Substitutions in an antibody Fv against acyl carrier protein

The target is acyl carrier protein: MDNVADRVKKVVVEQLGVNEDEVTNEASFVDDLGADSLDTVELVMALEEEFDCEIPDEEAEKIATVQQAIDYVSAHIPAKDA

The starting Fv, numbered sequentially along each chain, is: VH: QVQLQETGGGLVQPGASMKLSCKASGFDFSLYAMYWVRQRPGQGLEWVAWINLSGGNTDYNDKVKGRATITRDTSSNTAYLQMSSLTSEDTAVYYCARGNEALDYWGQGTTVTVSS VL: DIVLTQTPLTLPVSPGQRATISCRASQSLSRLGINFLQWYQQKPGQPPKLLVYWASRLESGVPARFSGSGSGTDFTLTIHPVEPEDFATYFCQQRVTRRRTFGGGTKLEIK

The two are predicted to dock like this:
């Protein structure tokens, strides 16, 4: 898909107010990017809107890093966005 | 400073088309979803259209679906709303707004009047 | 779509008094402990202005006399004390879905 990783990183930058250079694939939202629990809920909803996908609450609680968000979105986006 | 400036309003005939523009400045346009919200004379706010950050996903109010197209152009920092088959029920002030969690900044609006 | 019902439609108050505006949703606006309900102020001839997000968080630059509260389906915007510049129309708006619906508005009028 046309660079799901870059799209995820843009959502992260906007939602967390961090520099693009800080948003590596390995970055933890809480530990590396300074997110709290409210930030992570809004981030999940922003990913759902960007990618037109649904992230159940149980799965949202497991998404702790940029790579995990990329992996989830890549596996669950509609084919038209791929 | 953040600015959103709508243009393209005016008087149009029933059945005609319009294309509204929303020029953004003072922020990274590519990081925000964009919205069009309208307000008919003496009425409340009505969401019209939405486009995601990348421009790959859109959604529309049922009243305009099939005759409206929202687009965005990151190179010019501009969002667009094109509507066809206009009727008097489309007479409104059209606002663009940015946001994902809330609509934290709105333009001044552009007025579209569909004469009968 | 989620329907938001605001009451009252018109609220006459005097400056210095408390104004209380209600917004009720047709289904819960809560997800993982966050209530996705916004409040906007609109003065004649102007665009709406964001006041409150996530039901109770004040947007930067909004005076402390504004406060939001509520959860689930019942939400309240309170203005105390009401100042002359607060006479305007107030809209609630939900963001739990991307089809961001608005309440019908409450007009705060001088009594």
């Amino acid at each position: 898909m046309d660079n799901v990783a870059d799209r995820v990183k843009k959502v992260v930058v906007e939602q967390l107010g961090v520099n693009e250079d800080e948003v590596t694939n390995e970055a933890s939202f809480v530990d590396d990017l300074g997110a709290d629990s409210l930030d992570t809920v809004e981030l999940v909803m922003a990913l759902e809107e960007e990618f037109d996908c649904e992230i159940p609450d149980e799965e949202a609680e497991k998404i702790a890093t940029v790579q995990q968000a990329i992996d989830y979105v890549s596996a669950h986006i509609p084919a038209k966005d791929a | 400073q953040v600015q959103l400036q709508e243009t393209g309003g005016g008087l149009v005939q029933p059945g005609a088309s319009m294309k509204l523009s929303c020029k953004a400045s003072g922020f990274d346009f590519s990081l925000y979803a964009m919205y069009w919200v309208r307000q008919r004379p003496g009425q409340g706010l009505e969401w019209v259209a939405w486009i995601n950050l990348s421009g790959g996903n859109t959604d529309y109010n049922d009243k305009v679906k099939g005759r409206a197209t929202i687009t965005r152009d990151t190179s010019s920092n501009t969002a667009y709303l094109q509507m066809s088959s206009l009727t008097s029920e489309d007479t409104a002030v059209y606002y663009c707004a940015r946001g994902n969690e809330a609509l934290d900044y709105w333009g001044q609006g552009t007025t579209v009047t569909v004469s009968s | 779509d989620i329907v938001l019902t605001q009451t009252p439609l018109t609220l006459p108050v005097s400056p210095g008094q408390r104004a209380t505006i209600s917004c009720r949703a047709s289904q819960s606006l809560s997800r993982l402990g966050i209530n996705f309900l916004q409040w906007y102020q609109q003065k004649p001839g102007q665009p709406p202005k964001l006041l409150v997000y996530w039901a109770s968080r004040l947007e930067s630059g909004v005076p402390a006399r504004f406060s939001g509260s509520g959860s689930g389906t019942d939400f309240t915007l309170t203005i105390h004390p009401v100042e002359p510049e607060d006479f305007a129309t107030y809209f609630c708006q939900q963001r739990v879905t991307r089809r961001r619906t608005f309440g019908g508005g409450t007009k705060l009028e001088i009594k």

All structures and binding effects here are predictions, not measurements, and may be mistaken.

Problem 1. The starting Fv, the first template, receives VH L31N, Y35R and D104R. VH Leu31 rests against Lys10, Val13 and Glu14 (residues without VH or VL are the target's), VH Tyr35 grazes Glu49, and VH Asp104 has no steady contact. Would you call the result a stronger or weaker binder?

Solution. Stronger, by prediction, and it becomes the template. VH Arg35 forms a salt bridge with Glu49, VH Asn31 keeps only Lys10, and VH Arg104 makes no lasting contact. Added positive charge probably suits this acidic target, though no substitution is isolated.

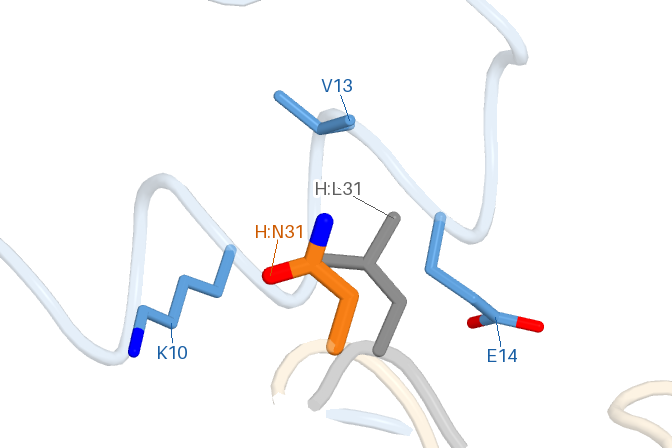
VH L31N beside Lys10, Val13 and Glu14, with the old side chain gray, the new one orange and target residues blue. Throughout, dashed lines are the polar contacts of just the one model drawn; some don't hold up in repeat predictions, and the text doesn't count them.

Problem 2. VH Asn100 touches Glu14 and hydrogen-bonds to Gln15, while VL Val96 brushes Met45. Is there any binding penalty from VH N100H with VL V96L?

Solution. None is predicted, and no bonus either, so the template stays. VH His100 hydrogen-bonds to Glu14, Glu49 and Glu50, and VL Leu96 remains peripheral. Losses elsewhere, including the VH Ser54 bond to Glu50, may cancel the gains.

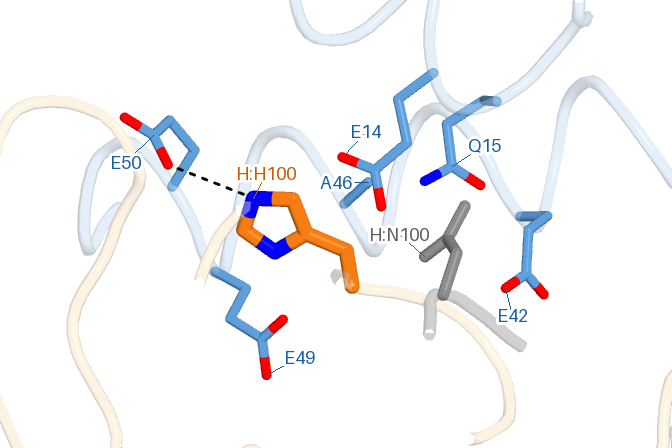
VH N100H with Glu14, Gln15, Ala46, Glu49 and Glu50.

Problem 3. VH Tyr32 lies against Glu14, VH Asn57 hydrogen-bonds to the Glu50 backbone, and VL Arg57 grazes Leu38. Are VH Y32D, VH N57T and VL R57K together beneficial, detrimental or neutral?

Solution. Neutral in the model, and they are not kept. VH Asp32 puts like charge beside Glu14, VH Thr57 trades the hydrogen bond for contact with Asp52, and VL Lys57 drifts free. The original contacts seem dispensable.

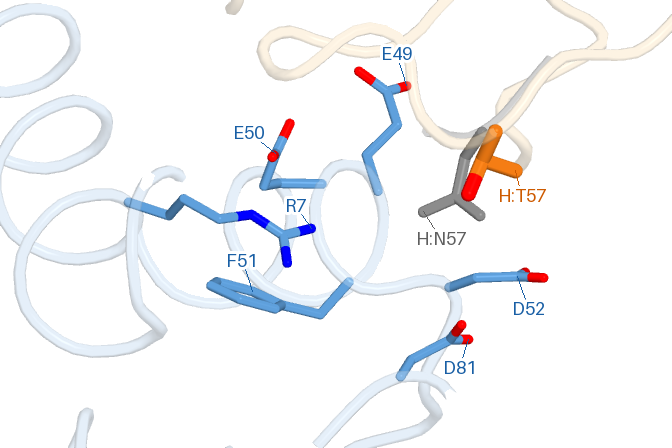
VH N57T near Glu50 and Asp52.

Problem 4. VH Asn31 touches Lys10, VL Ile34 sits on Leu38 and Val41, and VL Arg100 pairs with Glu49. Where does a variant with VH N31D, VL I34Q and VL R100V stand relative to the template?

Solution. Behind it, as computed. VL Val100 loses the salt bridge, VL Gln34 sets a polar group against the same hydrophobic pair, and VH Asp31 meets acidic Glu14. Any of these could cost affinity.

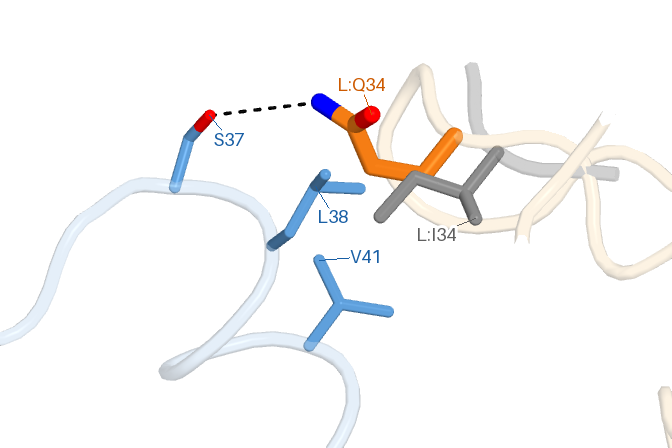
VL I34Q beside Leu38 and Val41.

Problem 5. VH Ser30 skims Lys10, VH Asn100 contacts Glu14 and Gln15, and VL Phe36 covers Val41, Glu42 and Met45. Would VH S30R, VH N100S and VL F36Y make binding weaker or stronger?

Solution. Weaker, the prediction suggests. VH Ser100 hardly reaches the target, VL Tyr36 loses Glu42, and VH Arg30 adds no firm contact. The thinner interface is a plausible cause.

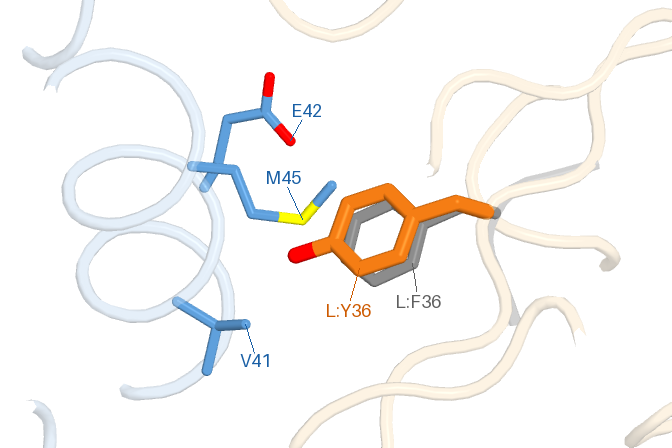
VL F36Y with Val41, Glu42 and Met45.

Problem 6. VH Leu53 nestles against Lys10, Val11 and Glu50, its backbone bonding to Glu50, and VL Ile34 covers Leu38 and Val41. With VH L53W and VL I34K, would the Fv lose grip?

Solution. Yes, its grip is expected to loosen. The variant cannot be placed reliably, so its contacts are unknown. Tryptophan may be too bulky, or lysine ill suited to a hydrophobic patch.

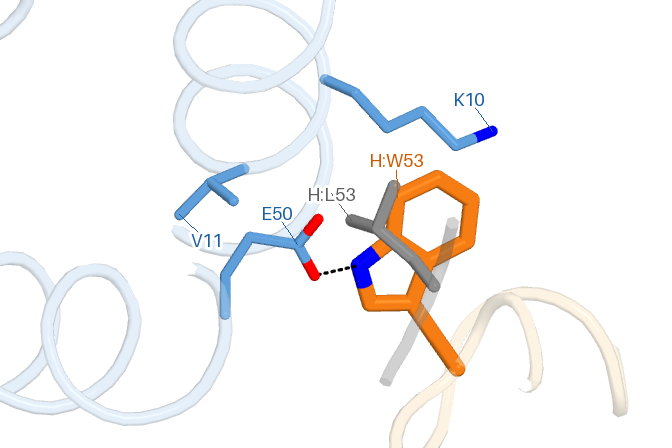
VH L53W with Lys10, Val11 and Glu50.

Problem 7. VH Ser54 hydrogen-bonds to Arg7 and Glu50, and VH Asn57 to the Glu50 backbone. Would VH S54D with N57S give a stronger or weaker binder?

Solution. A stronger one is predicted, and it becomes the template. VH Asp54 forms a salt bridge with Arg7, while VH Ser57 lets go of the target. Pairing with one of the target's few basic residues apparently outweighs the like charge of nearby Glu50.

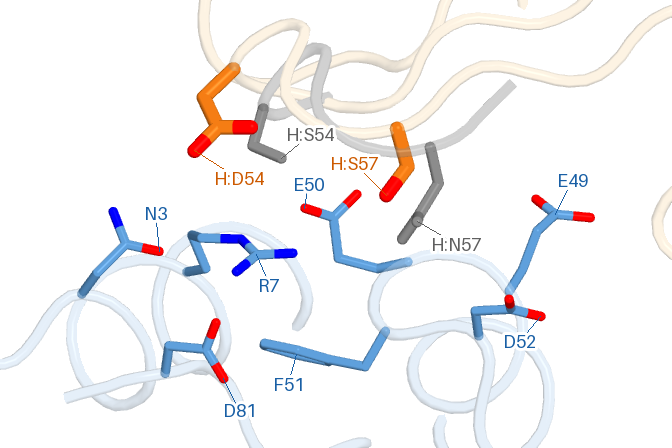
VH S54D and N57S near Arg7, Glu50 and Asp52.

Problem 8. VH Asn31 now only brushes Lys10, Glu14 and Glu20, and VH Leu53 contacts Lys10 and Glu50. VL Arg95 touches Met45 and pairs with Glu42 and Glu49. Do VH N31S, VH L53R and VL R95E carry a penalty?

Solution. Yes, a large predicted penalty. No trustworthy pose emerges. Charge reversal at VL 95 is a likely contributor, since it would turn attraction to the glutamates into repulsion.

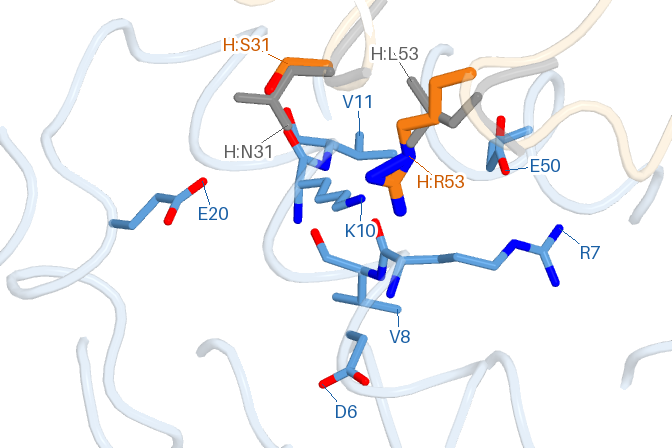
VH L53R and N31S, laid onto the earlier pose, near Arg7, Lys10, Glu20 and Glu50.

Problem 9. VH Leu53 leans on Lys10 and Glu50, and VH Asn100 on Glu14. Choose a label for VH L53G with N100H: beneficial, detrimental or neutral.

Solution. Detrimental, as modelled. VH Gly53 keeps the backbone bond to Glu50 but has no side chain to pack, and VH His100 only skims Glu14 and Gln15. Since histidine was tolerated in variant 2, the missing leucine is the likelier cause.

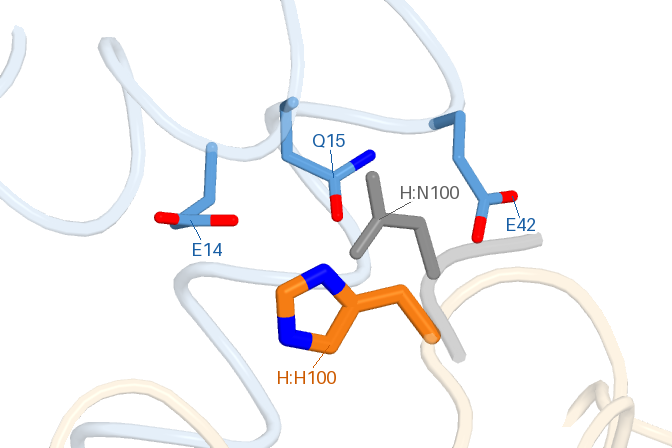
VH N100H with Glu14, Gln15 and Glu42.

Problem 10. VH Glu101 presses against like-charged Glu42, VL Leu32 touches Val41, Asp57 and Glu61, and VL Arg100 pairs with Glu49. Where do VH E101L, VL L32F and VL R100E leave the variant relative to the template?

Solution. Behind, by prediction. VH Leu101 meets Glu42 and Met45, and VL Phe32 spreads onto Val44, Met45 and Ala60. However, VL Glu100 loses Glu49, and VL Arg95 loses its salt bridge to Glu42. The extra packing seems not to repay the lost charge pairs.

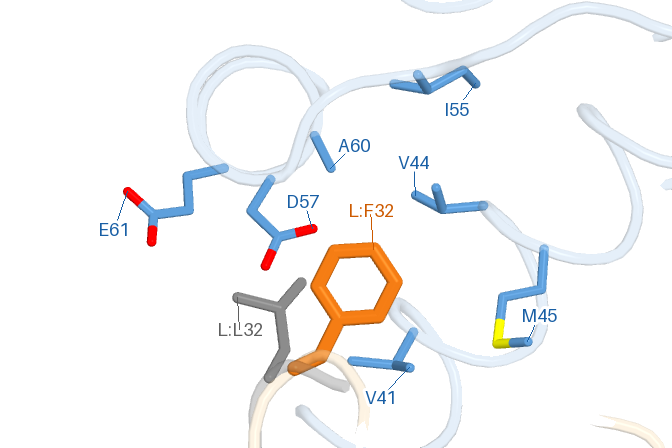
VL L32F among Val41, Val44, Met45, Asp57 and Ala60.

Problem 11. VH Arg35 pairs with Glu49, and VH Leu53 contacts Lys10 and Glu50. Would VH R35Y with L53G bind more weakly or more strongly than the template?

Solution. More weakly, according to the model. VH Tyr35 offers Glu49 only a hydrogen bond, and VH Gly53 scarcely meets Glu50. New contacts to Glu14 and Asp52 elsewhere apparently fail to compensate.

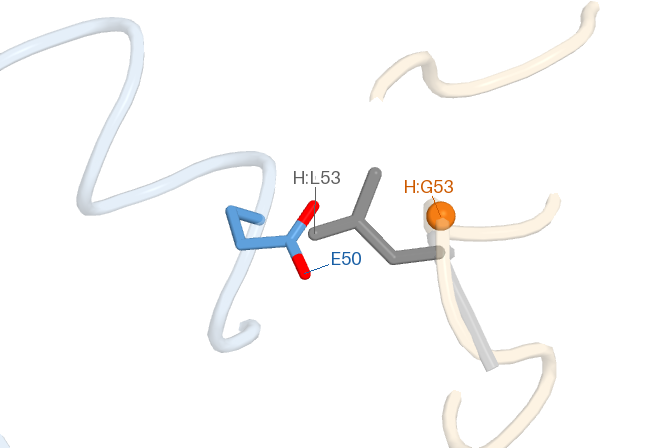
VH L53G near Glu50, with the old binder laid onto the new pose.

Problem 12. VH Arg35 holds Glu49, VH Leu53 lies on Lys10 and Glu50, and VH Glu101 abuts Glu42. Would VH R35Y, L53R and E101D cost the Fv its grip?

Solution. Yes, the predicted grip loosens greatly. VH Arg53 pairs with Glu50, but VH Tyr35 only grazes Glu49, VH Asp101 disengages, and VH Asp54 loses its salt bridge to Arg7. The new pairing may come at the expense of better ones.

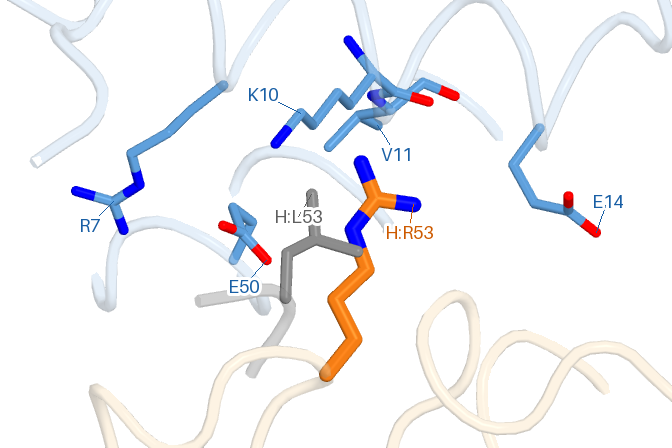
VH L53R with Arg7, Lys10, Val11 and Glu50.

Problem 13. VH Arg35 pairs with Glu49, VL Leu32 contacts Val41, Asp57 and Glu61, and VL Arg57 brushes Leu38. Is the binder stronger or weaker after VH R35L, VL L32I and VL R57I?

Solution. Far weaker, as computed, with no dependable pose to inspect. Removing two arginines from a binder facing an acidic surface is a plausible cause, particularly the partner of Glu49.

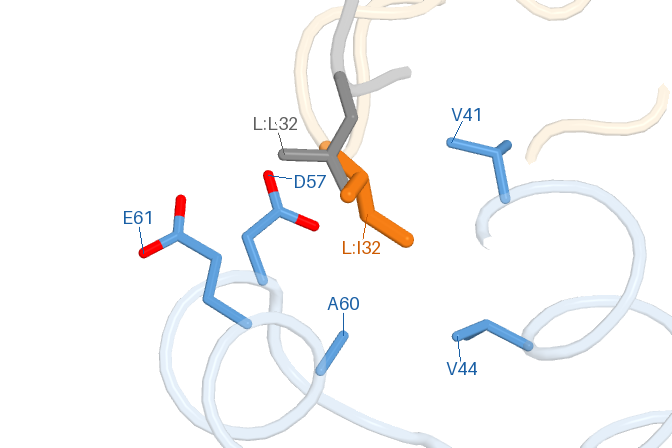
VL L32I with Val41, Asp57 and Glu61.

Problem 14. VH Leu53 touches Lys10 and Glu50, VH Asp54 pairs with Arg7, and VH Asn100 rests on Glu14. Is there any penalty from VH L53K, D54S and N100E?

Solution. Yes, a penalty is predicted. VH Lys53 forms a salt bridge with Glu50, but neither VH Ser54 nor VH Glu100 holds the target. Losing the Arg7 pairing and the leucine packing probably outweighs the gain.

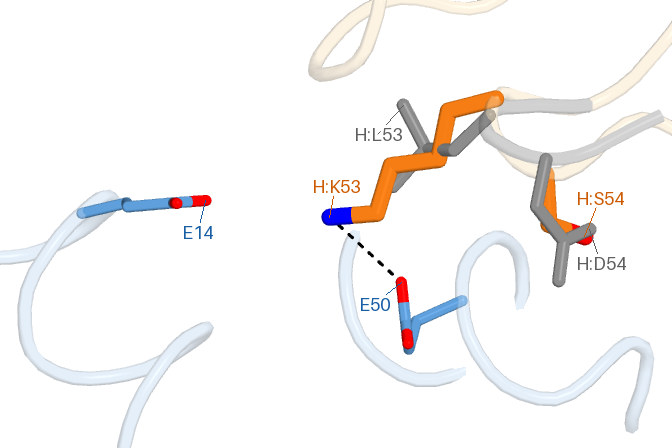
VH L53K and D54S near Glu14 and Glu50, with the old binder laid onto the new pose.

Problem 15. VH L53K and D54S are now made alone, again replacing the leucine on Lys10 and Glu50 and the aspartate on Arg7. Beneficial, detrimental or neutral?

Solution. Detrimental in the prediction. VH Lys53 pairs with Glu14 this time, and VH Ser54 stays detached. These two substitutions suffice for a loss without VH N100E, and the lysine's changing partner suggests it has no settled place.

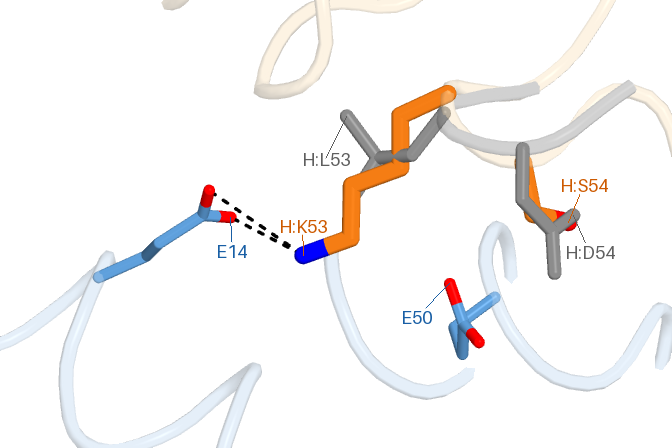
VH L53K and D54S beside Glu14 and Glu50, with the old binder laid onto the new pose.

Problem 16. VH Asn100 touches Glu14, VH Glu101 sits against Glu42, and VL Val96 skims Met45. Where does a variant with VH N100H, VH E101R and VL V96L stand relative to the template?

Solution. Ahead, as modelled, and it becomes the template. VH Arg101 forms salt bridges with Glu42 and Glu49 and lies along Gln15, Met45 and Ala46. VH His100 hydrogen-bonds to Glu14 and Glu50, while VL Leu96 stays marginal. The other two substitutions were neutral in variant 2, which points to the charge reversal, although that template was different.

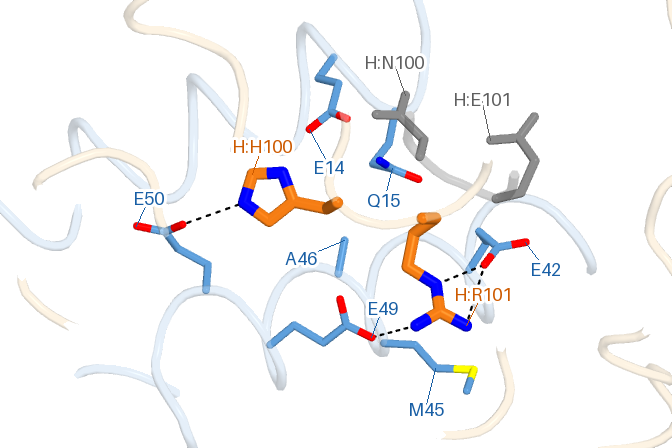
VH N100H and E101R among Glu14, Glu42, Met45, Glu49 and Glu50, with the old binder laid onto the new pose.

Problem 17. VH Arg35 pairs with Glu49, VH Leu53 contacts Arg7, Lys10 and Glu50, and VH Asp54 pairs with Arg7. Would VH R35Y, L53G and D54S weaken or strengthen binding?

Solution. A large weakening is predicted, so the template stays. VH Tyr35 and VH Ser54 make hydrogen bonds to Glu49 and Glu50 respectively, but both salt bridges and the leucine packing vanish. VH His100 also loses some contacts, so the damage seems to spread.

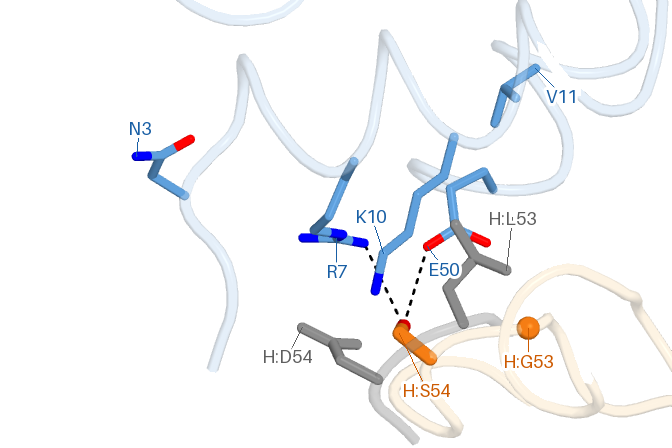
VH L53G and D54S with Arg7, Lys10 and Glu50.

Variant 16 is the best design, predicted to bind far better than the start, with a moderately confident interface. It carries VH L31N, Y35R, S54D, N57S, N100H, E101R and D104R, plus VL V96L.

Its sequences are: VH: QVQLQETGGGLVQPGASMKLSCKASGFDFSNYAMRWVRQRPGQGLEWVAWINLDGGSTDYNDKVKGRATITRDTSSNTAYLQMSSLTSEDTAVYYCARGHRALRYWGQGTTVTVSS VL: DIVLTQTPLTLPVSPGQRATISCRASQSLSRLGINFLQWYQQKPGQPPKLLVYWASRLESGVPARFSGSGSGTDFTLTIHPVEPEDFATYFCQQRLTRRRTFGGGTKLEIK

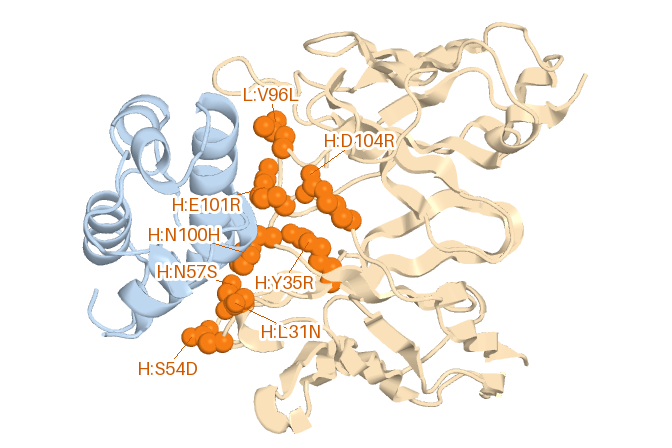
The final complex, with the target pale blue, the binder pale orange and side chains that differ from the start as orange spheres.

For this target, the predictions favor arginines facing the helical glutamates Glu42 and Glu49, at VH 35, VH 101, VL 95 and VL 100. VL Arg31 and VL Arg98, never varied, extend that pattern to Glu48, Asp57 and Asp52. Arg7 instead favors an acid at VH 54. Histidine at VH 100 fits between Glu14 and Glu50, though it shows no independent benefit.

The models also favor leucine at VH 53, against Arg7, Lys10 and Glu50, and hydrophobic side chains at VL 32, 34 and 36 over the patch formed by Leu38, Val41 and Met45. They disfavor removing or reversing the paired charges, putting polar groups on that patch, and placing glycine, tryptophan or a basic residue at VH 53. Because substitutions always came in groups, each single-position preference remains an inference.